# Designing a minibinder for a Rhodobacterales regulator

The target is a putative HTH-type transcriptional regulator from Rhodobacterales, possibly just one domain of it.

Target sequence: MVDRKKTVESALVAVYDIQASAGDGAYPVDEYRVGSLAFPKNYLRSLTRANPHDLAIISVKGDSMLPTLADDDVVMLDTSKRDLSYDGLFVIRDNGDALLVKRIGRASQPGCVTIISDNRQLYASVEKALTDIDVVGRVIWTGGKV

Starting binder: GPYENPALFRARDPDGKISYLFIPAREVDGELEVDAVVGEDLEEIKRIMREEYGYSEEIINSDDLNKNFLDLLKQ

Computed backbone of the complex, before any changes:
């Protein structure tokens, strides 16, 4: 019996320091990129059909998404998925200042969504028109403390 | 040592499936190894960290393990 082991091919996912971004275009620019991680391609395919070049990793800051995400947790996002008709966690830009991880929920009015911080005891939800939200990408993976 | 602590993440996809990602901070042939080691079995990942990369139990079980993740990558 021959046991054949398949060589695992890897793909790079860019990692960004979002604290350095300052109101620029739709993506982090290369000067905010701090490095890359190589992931097995089969692992990434189990998570997403996205092109790896559209994937990014950022760190979470603050407590607004507790208990879902703690400070210094990381998220992987698909920057090609900016349509908020999907449910889940998204990275949005707050008036060009900072990237924030938020949950998107239904709103009472057509053409709107509710932007939800999971730490609901400390942070209120906000209804906004879809056209007023600067979406960076959809979270496909979160990483935290073991 | 001159190297950052490794990172070890418990990763969750949108369906709630758990994986573990170990990101070493070790030189291989003069370059820092930052390839993610992915698995579904935490104890096997910890065994790899201990036996293949030489990390101590103190580091592997540290509460601050991931604090310097971005600094690890800037090297």

Nothing here is measured in a lab: the structures are computed, and each effect is judged from a model's prediction of the interface.

## The binder's strands and third helix

What happens when binder Arg10 to Lys is paired with Leu73 to Phe? Arg10 makes a backbone hydrogen bond with target Gly144 and rests on Val146, while Leu73 meets target Val15 and Val34.

Prediction: The variant is about as likely to bind, by the model, so the starting design remains the incumbent, the best so far. Lys10 keeps the same contacts. Phe73 also reaches target Gly35 and Leu37, without evident benefit.

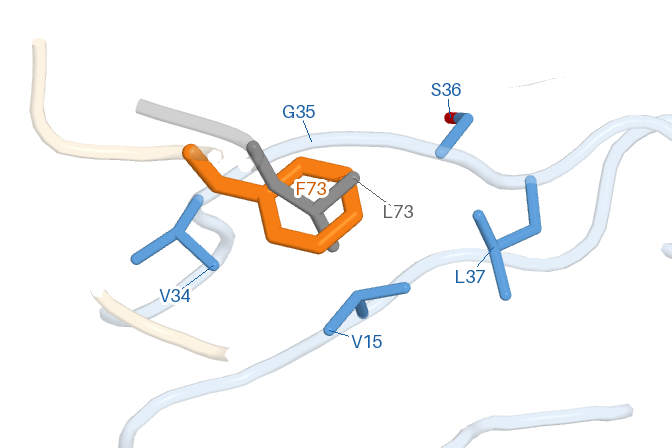
Leu73 to Phe near target Val15, Val34 and Leu37, with the old side chain gray, the new one orange and target residues blue. Dashes in these pictures mark polar contacts in a single prediction; the text goes by what most predictions agree on, which may be fewer bonds.

What if Arg10 to Lys comes with Val34 to Ala, Phe69 to Leu and Leu70 to Ile? Binder Val34 grazes target residues 36 to 38, Phe69 covers target Val15, Leu37 and Val74, and Leu70 touches target Asp17.

Prediction: This variant is more likely to bind, by the model, and all four swaps carry forward. Ala34 forms backbone hydrogen bonds with target Ser36 and Ala38. Lys10 and Ile70 keep their predecessors' partners, while Leu69 retains only target Leu37. Closer strand pairing may help, but no swap can be credited alone.

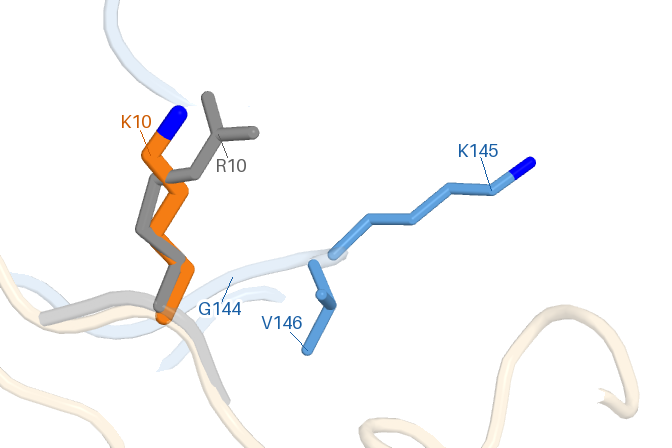
Arg10 to Lys beside target Gly144, Lys145 and Val146.

## The first strand and its neighbors

How do Arg12 to Trp, Asp13 to Trp, Pro14 to Ile and Tyr20 to Trp fare? Arg12 pairs its backbone with target Thr142, Asp13 skims target Leu47, Ile140 and Trp141, Pro14 touches target Ile140, and Tyr20 meets target Val146.

Prediction: By the model, the variant is far less likely to bind. Trp13 hydrogen-bonds to target Tyr43, and Trp12 and Ile14 add contacts, but the binder moves, parting its Leu21 from target Phe39. The combined bulk probably disturbs the fit.

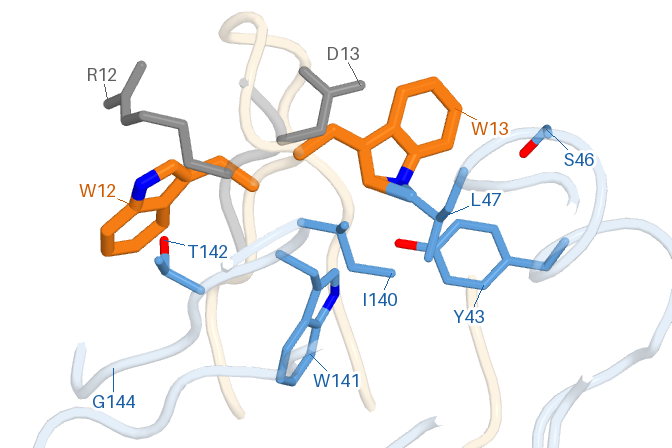
Asp13 to Trp and Arg12 to Trp near target Tyr43, Leu47 and Thr142.

What about Leu8 to Val with Arg12 to Glu? Leu8 lies against target Val146, and Arg12 has its backbone bond to target Thr142.

Prediction: The model finds this pair less likely to bind. Glu12 keeps the bond, but the shorter Val8 hardly reaches target Val146. Lost hydrophobic contact or the reversed charge could be responsible.

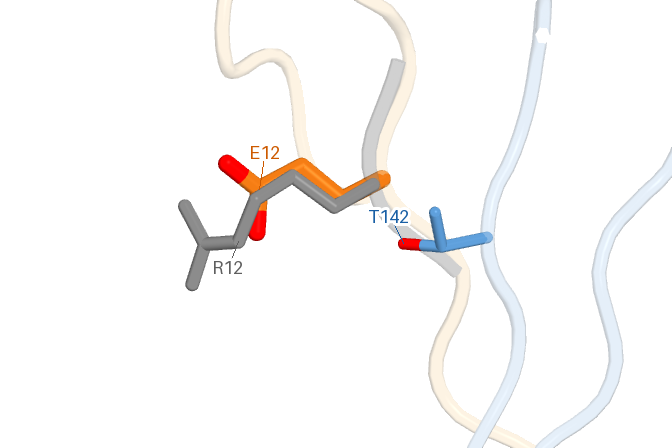
Arg12 to Glu beside target Thr142.

And Arg12 to Tyr with Val37 to Thr? Arg12 again pairs with target Thr142, and Val37 brushes target Val2 and Asp3.

Prediction: Binding is less likely, by the model. Tyr12 keeps the backbone bond and Thr37 stays peripheral, while binder Ala36 loses touch with target Phe39. The new side chains' contacts offer little explanation.

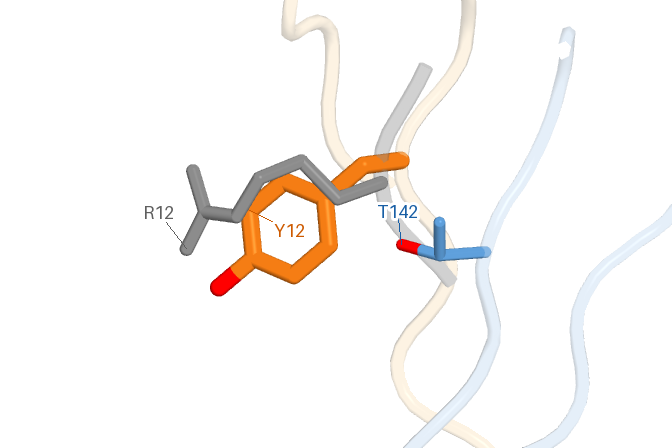
Arg12 to Tyr next to target Thr142.

## The third helix and nearby strands

What follows from Phe9 to Gln, Gly39 to Ala, Lys67 to Arg and Ile70 to Leu? Phe9 sits against target Val74 and Gly143, Gly39 grazes target Met1 and Val2, Lys67 touches target Asp72, and Ile70 meets target Asp17.

Prediction: This variant is less likely to bind, by the model. Gln9 hydrogen-bonds to the backbone of target Gly144 but leaves Val74. Ala39 has no stable partner, Arg67 leaves target Asp72, and Leu70 adds target Ser59. A polar group may be a poor substitute for the hydrophobic ring.

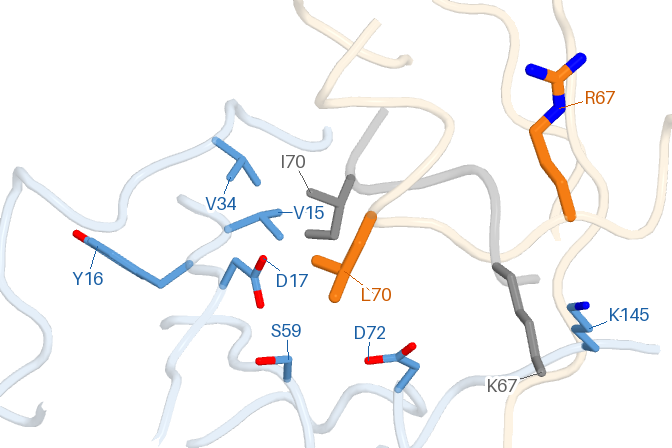
Ile70 to Leu and Lys67 to Arg near target Asp17, Ser59 and Asp72.

Do Leu32 to Ile and Asn66 to His matter? Leu32 pairs its backbone with target Ser36, and Asn66 rests against target Gly144 and Lys145.

Prediction: The model sees about the same likelihood of binding, and the incumbent stays. Both replacements preserve those contacts, which probably explains the tie.

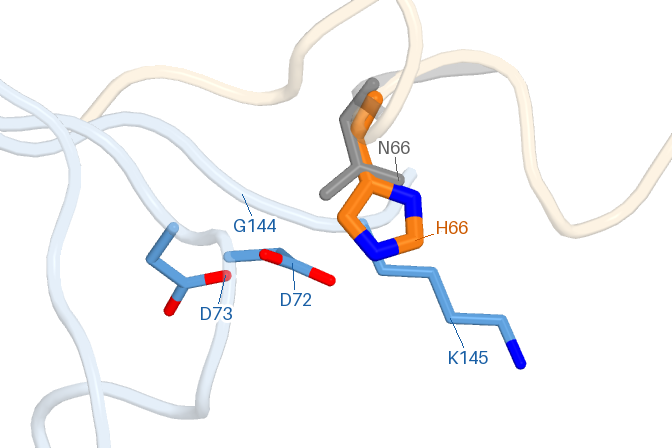
Asn66 to His by target Gly144 and Lys145.

What comes of Lys10 to Ser, Arg12 to Gln, Ala34 to Asn and Leu73 to Lys? The first three pair through their backbones with target Gly144, Thr142, and Ser36 and Ala38, respectively. Leu73 covers target Val15 and Val34.

Prediction: By the model, the variant is less likely to bind. Ser10 and Lys73 add hydrogen bonds to the target backbone and Gln12 keeps its bond, but Asn34 loses its pairing. That loss, or a charge placed among hydrophobic valines, may outweigh the gains.

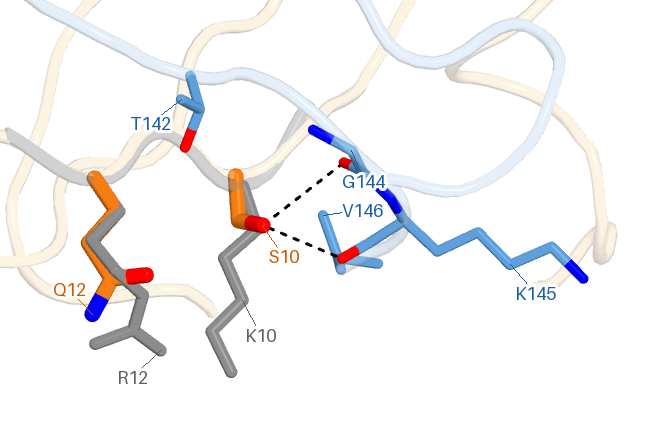
Lys10 to Ser and Arg12 to Gln along target Thr142, Gly144 and Lys145.

How does the binder take Gly39 to Asn, Asp64 to Pro, Leu69 to Glu and Ile70 to Leu? Gly39 skims target Met1 and Val2, Asp64 brushes target Lys145, Leu69 touches target Leu37, and Ile70 meets target Asp17.

Prediction: It is far less likely to bind, by the model. Asn39, Pro64 and Glu69 make no lasting contact, and Leu70 moves to target Val15. Glutamate probably suits this hydrophobic patch poorly, though proline could also strain the binder's loop.

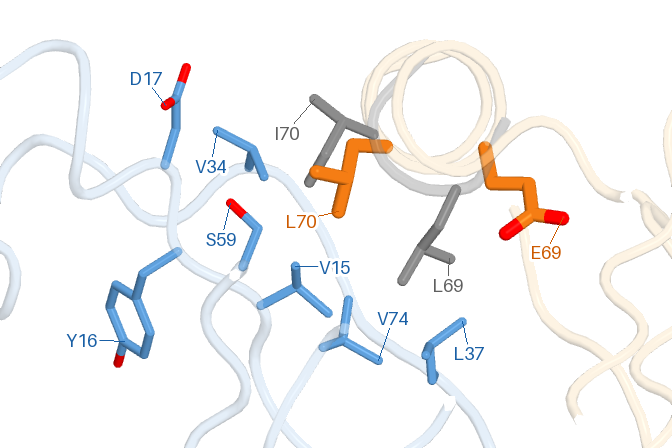
Ile70 to Leu and Leu69 to Glu near target Val15, Asp17 and Leu37.

## The sheet and its flanks

What about Arg12 to Lys, Pro14 to Asp, Glu33 to Gln and Ala34 to Val? Arg12 pairs with target Thr142, Pro14 touches target Ile140, Glu33 touches target Leu12, and Ala34 pairs with target Ser36 and Ala38.

Prediction: The variant is about as likely to bind, by the model, and is not kept. Lys12 preserves both bond and charge, Gln33 loses contact, and Val34 pairs only with target Ala38. Asp14 forms a salt bridge with target Arg138, perhaps offsetting the losses.

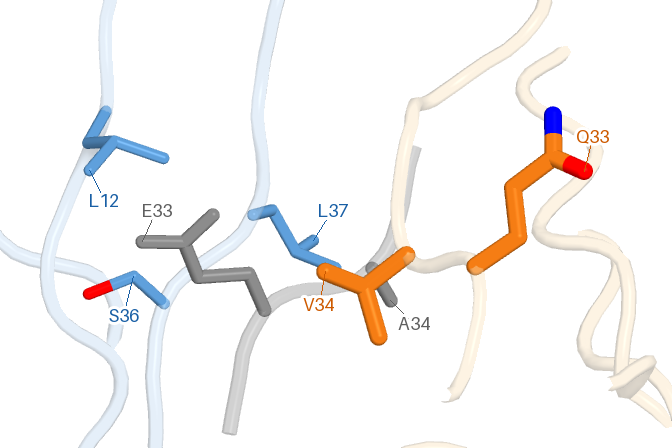
Ala34 to Val and Glu33 to Gln near target Leu12, Ser36 and Leu37.

What happens with Asp13 to Pro, Leu21 to Glu, Glu44 to Gln and Lys74 to Asn? Asp13 lies loosely by target Leu47, Ile140 and Trp141, and Leu21 nestles against target Phe39 and Trp141. Glu44 touches target Val2, while Lys74 contacts target Val34 and forms a salt bridge with target Asp17.

Prediction: The model makes this variant far less likely to bind. The binder repositions, Pro13 and Asn74 lose contact, and Gln44 keeps target Val2. Glu21 hydrogen-bonds to target Tyr43 and Trp141, probably poor compensation for a charge among aromatic rings and a broken salt bridge.

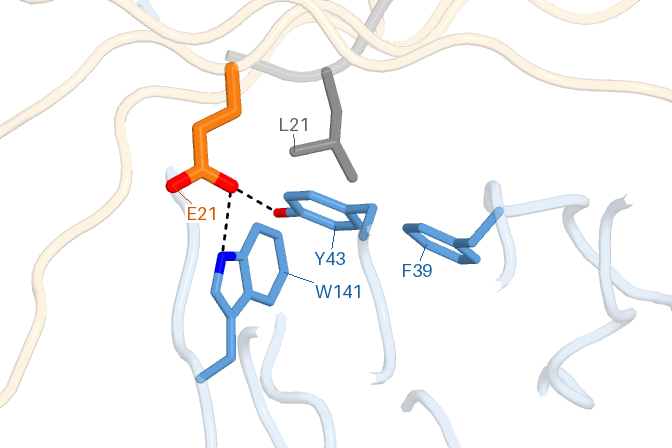
Leu21 to Glu among target Phe39, Tyr43 and Trp141.

And Asp13 to His, Pro14 to Trp, Tyr20 to Leu and Leu21 to Phe? Asp13 and Pro14 lie near target Ile140, Tyr20 rests on target Val146, and Leu21 meets target Phe39 and Trp141.

Prediction: Binding is less likely, by the model. His13 and Trp14 hydrogen-bond to target Tyr43 and Leu47, respectively, Phe21 keeps its partners, and Leu20 only grazes target Val146. The binder shifts and loses its pairing with target Ser36, again suggesting too much bulk at 13 and 14.

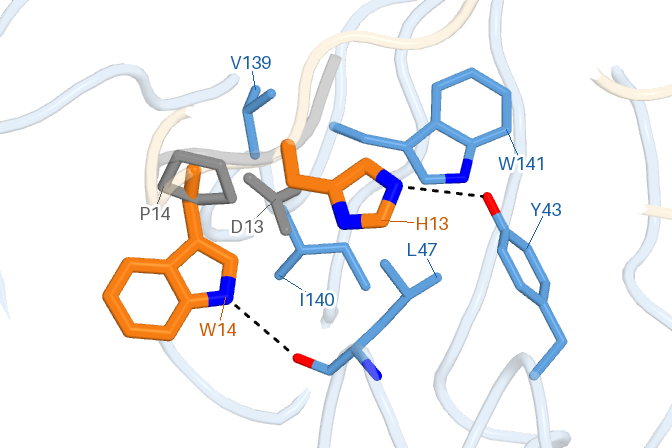
Asp13 to His and Pro14 to Trp near target Tyr43, Leu47 and Ile140.

## Around the target's chain ends

What do Phe9 to Ile, Ala34 to Ser, Glu52 to Gly and Lys67 to Met do? Phe9 meets target Val74 and Gly143, Ala34 pairs with target Ser36 and Ala38, Glu52 forms a salt bridge with target Arg4, and Lys67 touches target Asp72.

Prediction: The likelihood of binding is essentially unchanged, by the model, so the incumbent holds. Ser34 and Met67 keep their contacts, Ile9 retains only target Gly143, and Gly52 loses the bridge, which seems dispensable. Unlike Gln, Ile keeps position 9 hydrophobic, which may suffice.

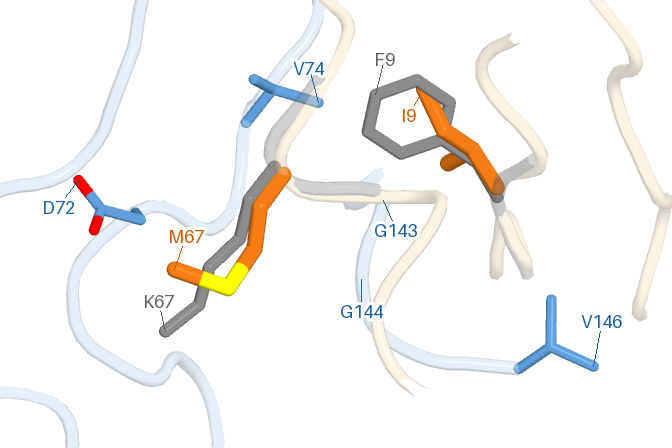
Phe9 to Ile and Lys67 to Met near target Asp72, Val74 and Gly143.

What if Lys10 to Arg accompanies Asp63 to Asn? Lys10 pairs with target Gly144 and rests on Val146, while Asp63 brushes target Lys145.

Prediction: By the model, the variant is about as likely to bind, and it is not adopted. Both positions keep their contacts, suggesting that Lys and Arg are interchangeable at 10.

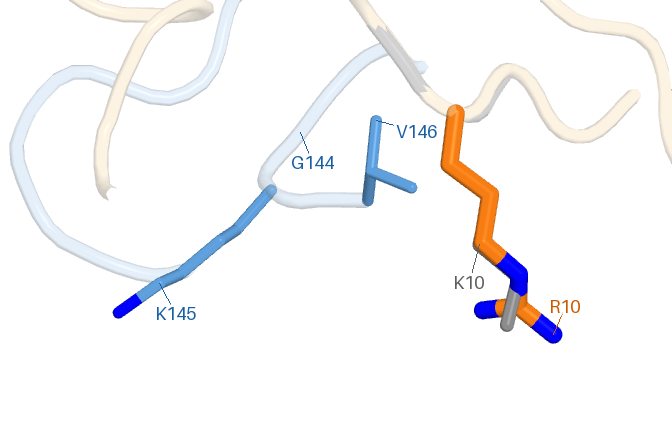
Lys10 to Arg alongside target Gly144 and Val146.

How do Glu44 to Gln and Ile45 to His fare? Both original residues, in the binder's first helix, touch target Val2.

Prediction: The pair is less likely to bind, by the model. Neither replacement holds target Val2, and the binder sits differently. Losing hydrophobic isoleucine may matter most, since Gln44 kept that contact in an earlier variant.

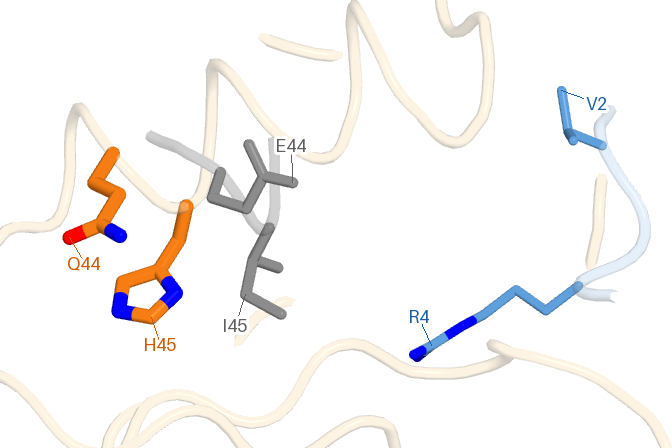
Glu44 to Gln and Ile45 to His near target Val2 and Arg4.

What about Glu33 to Tyr with Asp35 to Trp? On the binder's fourth strand, Glu33 touches target Leu12 and Asp35 forms a salt bridge with target Lys5.

Prediction: This variant is more likely to bind, by the model, and becomes the incumbent. Tyr33 lies against target Val2 and Trp35 against target Arg4, although the salt bridge and the pairing with target Ser36 disappear. The rings may offer the target's N-terminus a broader surface, but their contributions cannot be separated.

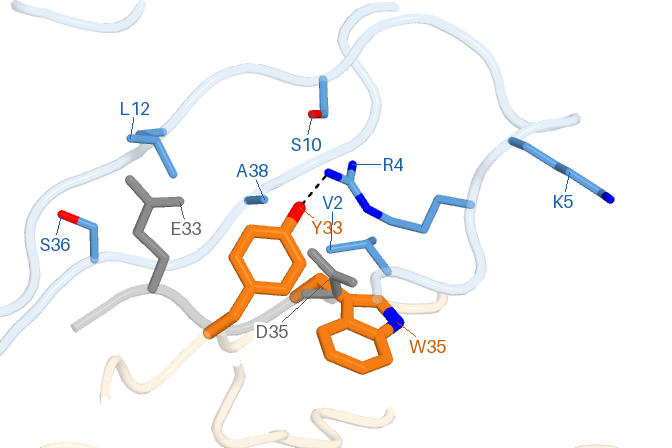
Glu33 to Tyr and Asp35 to Trp near target Val2, Arg4 and Lys5.

## What the target asks of a binder

The best design overall carries Lys10, Tyr33, Ala34, Trp35, Leu69 and Ile70. It is more likely to bind than the start, by the model, and its interface is predicted with confidence.

Final binder: GPYENPALFKARDPDGKISYLFIPAREVDGELYAWAVVGEDLEEIKRIMREEYGYSEEIINSDDLNKNLIDLLKQ

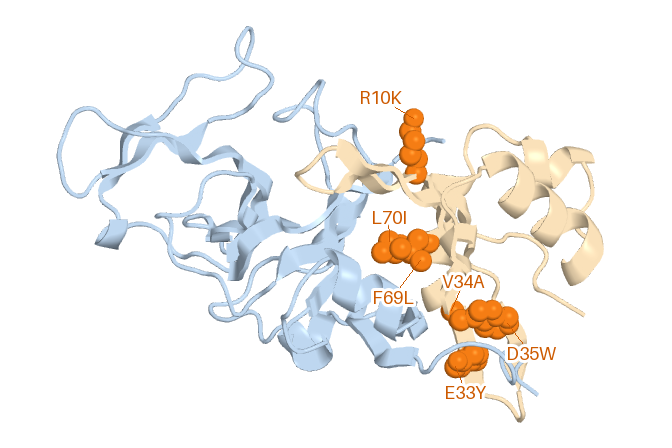
The final complex, with the target pale blue, the binder pale orange and side chains that differ from the start as orange spheres.

The predictions favor backbone pairing on two fronts: binder positions 10 and 12 with target Gly144 and Thr142, and 34 and 36 with target Ala38. Lys or Arg suits 10 and 12, while Ala, Ser and Val are all tolerated at 34.

They also favor hydrophobic side chains at binder 8 and 20 against target Val146, at 9 near target Val74, at 21 against target Phe39, and at 69 and 73 by target Leu37, Val15 and Val34. Aromatic rings at 33 and 35 suit the target's N-terminus, and Lys74 complements target Asp17.

Since every variant combines swaps, the cautions are inferences: avoid bulky residues at both 13 and 14, charges at 21, 69 or 73, and polar replacements at 9 or 45. Extra contacts are not favored when they come with a displaced binder.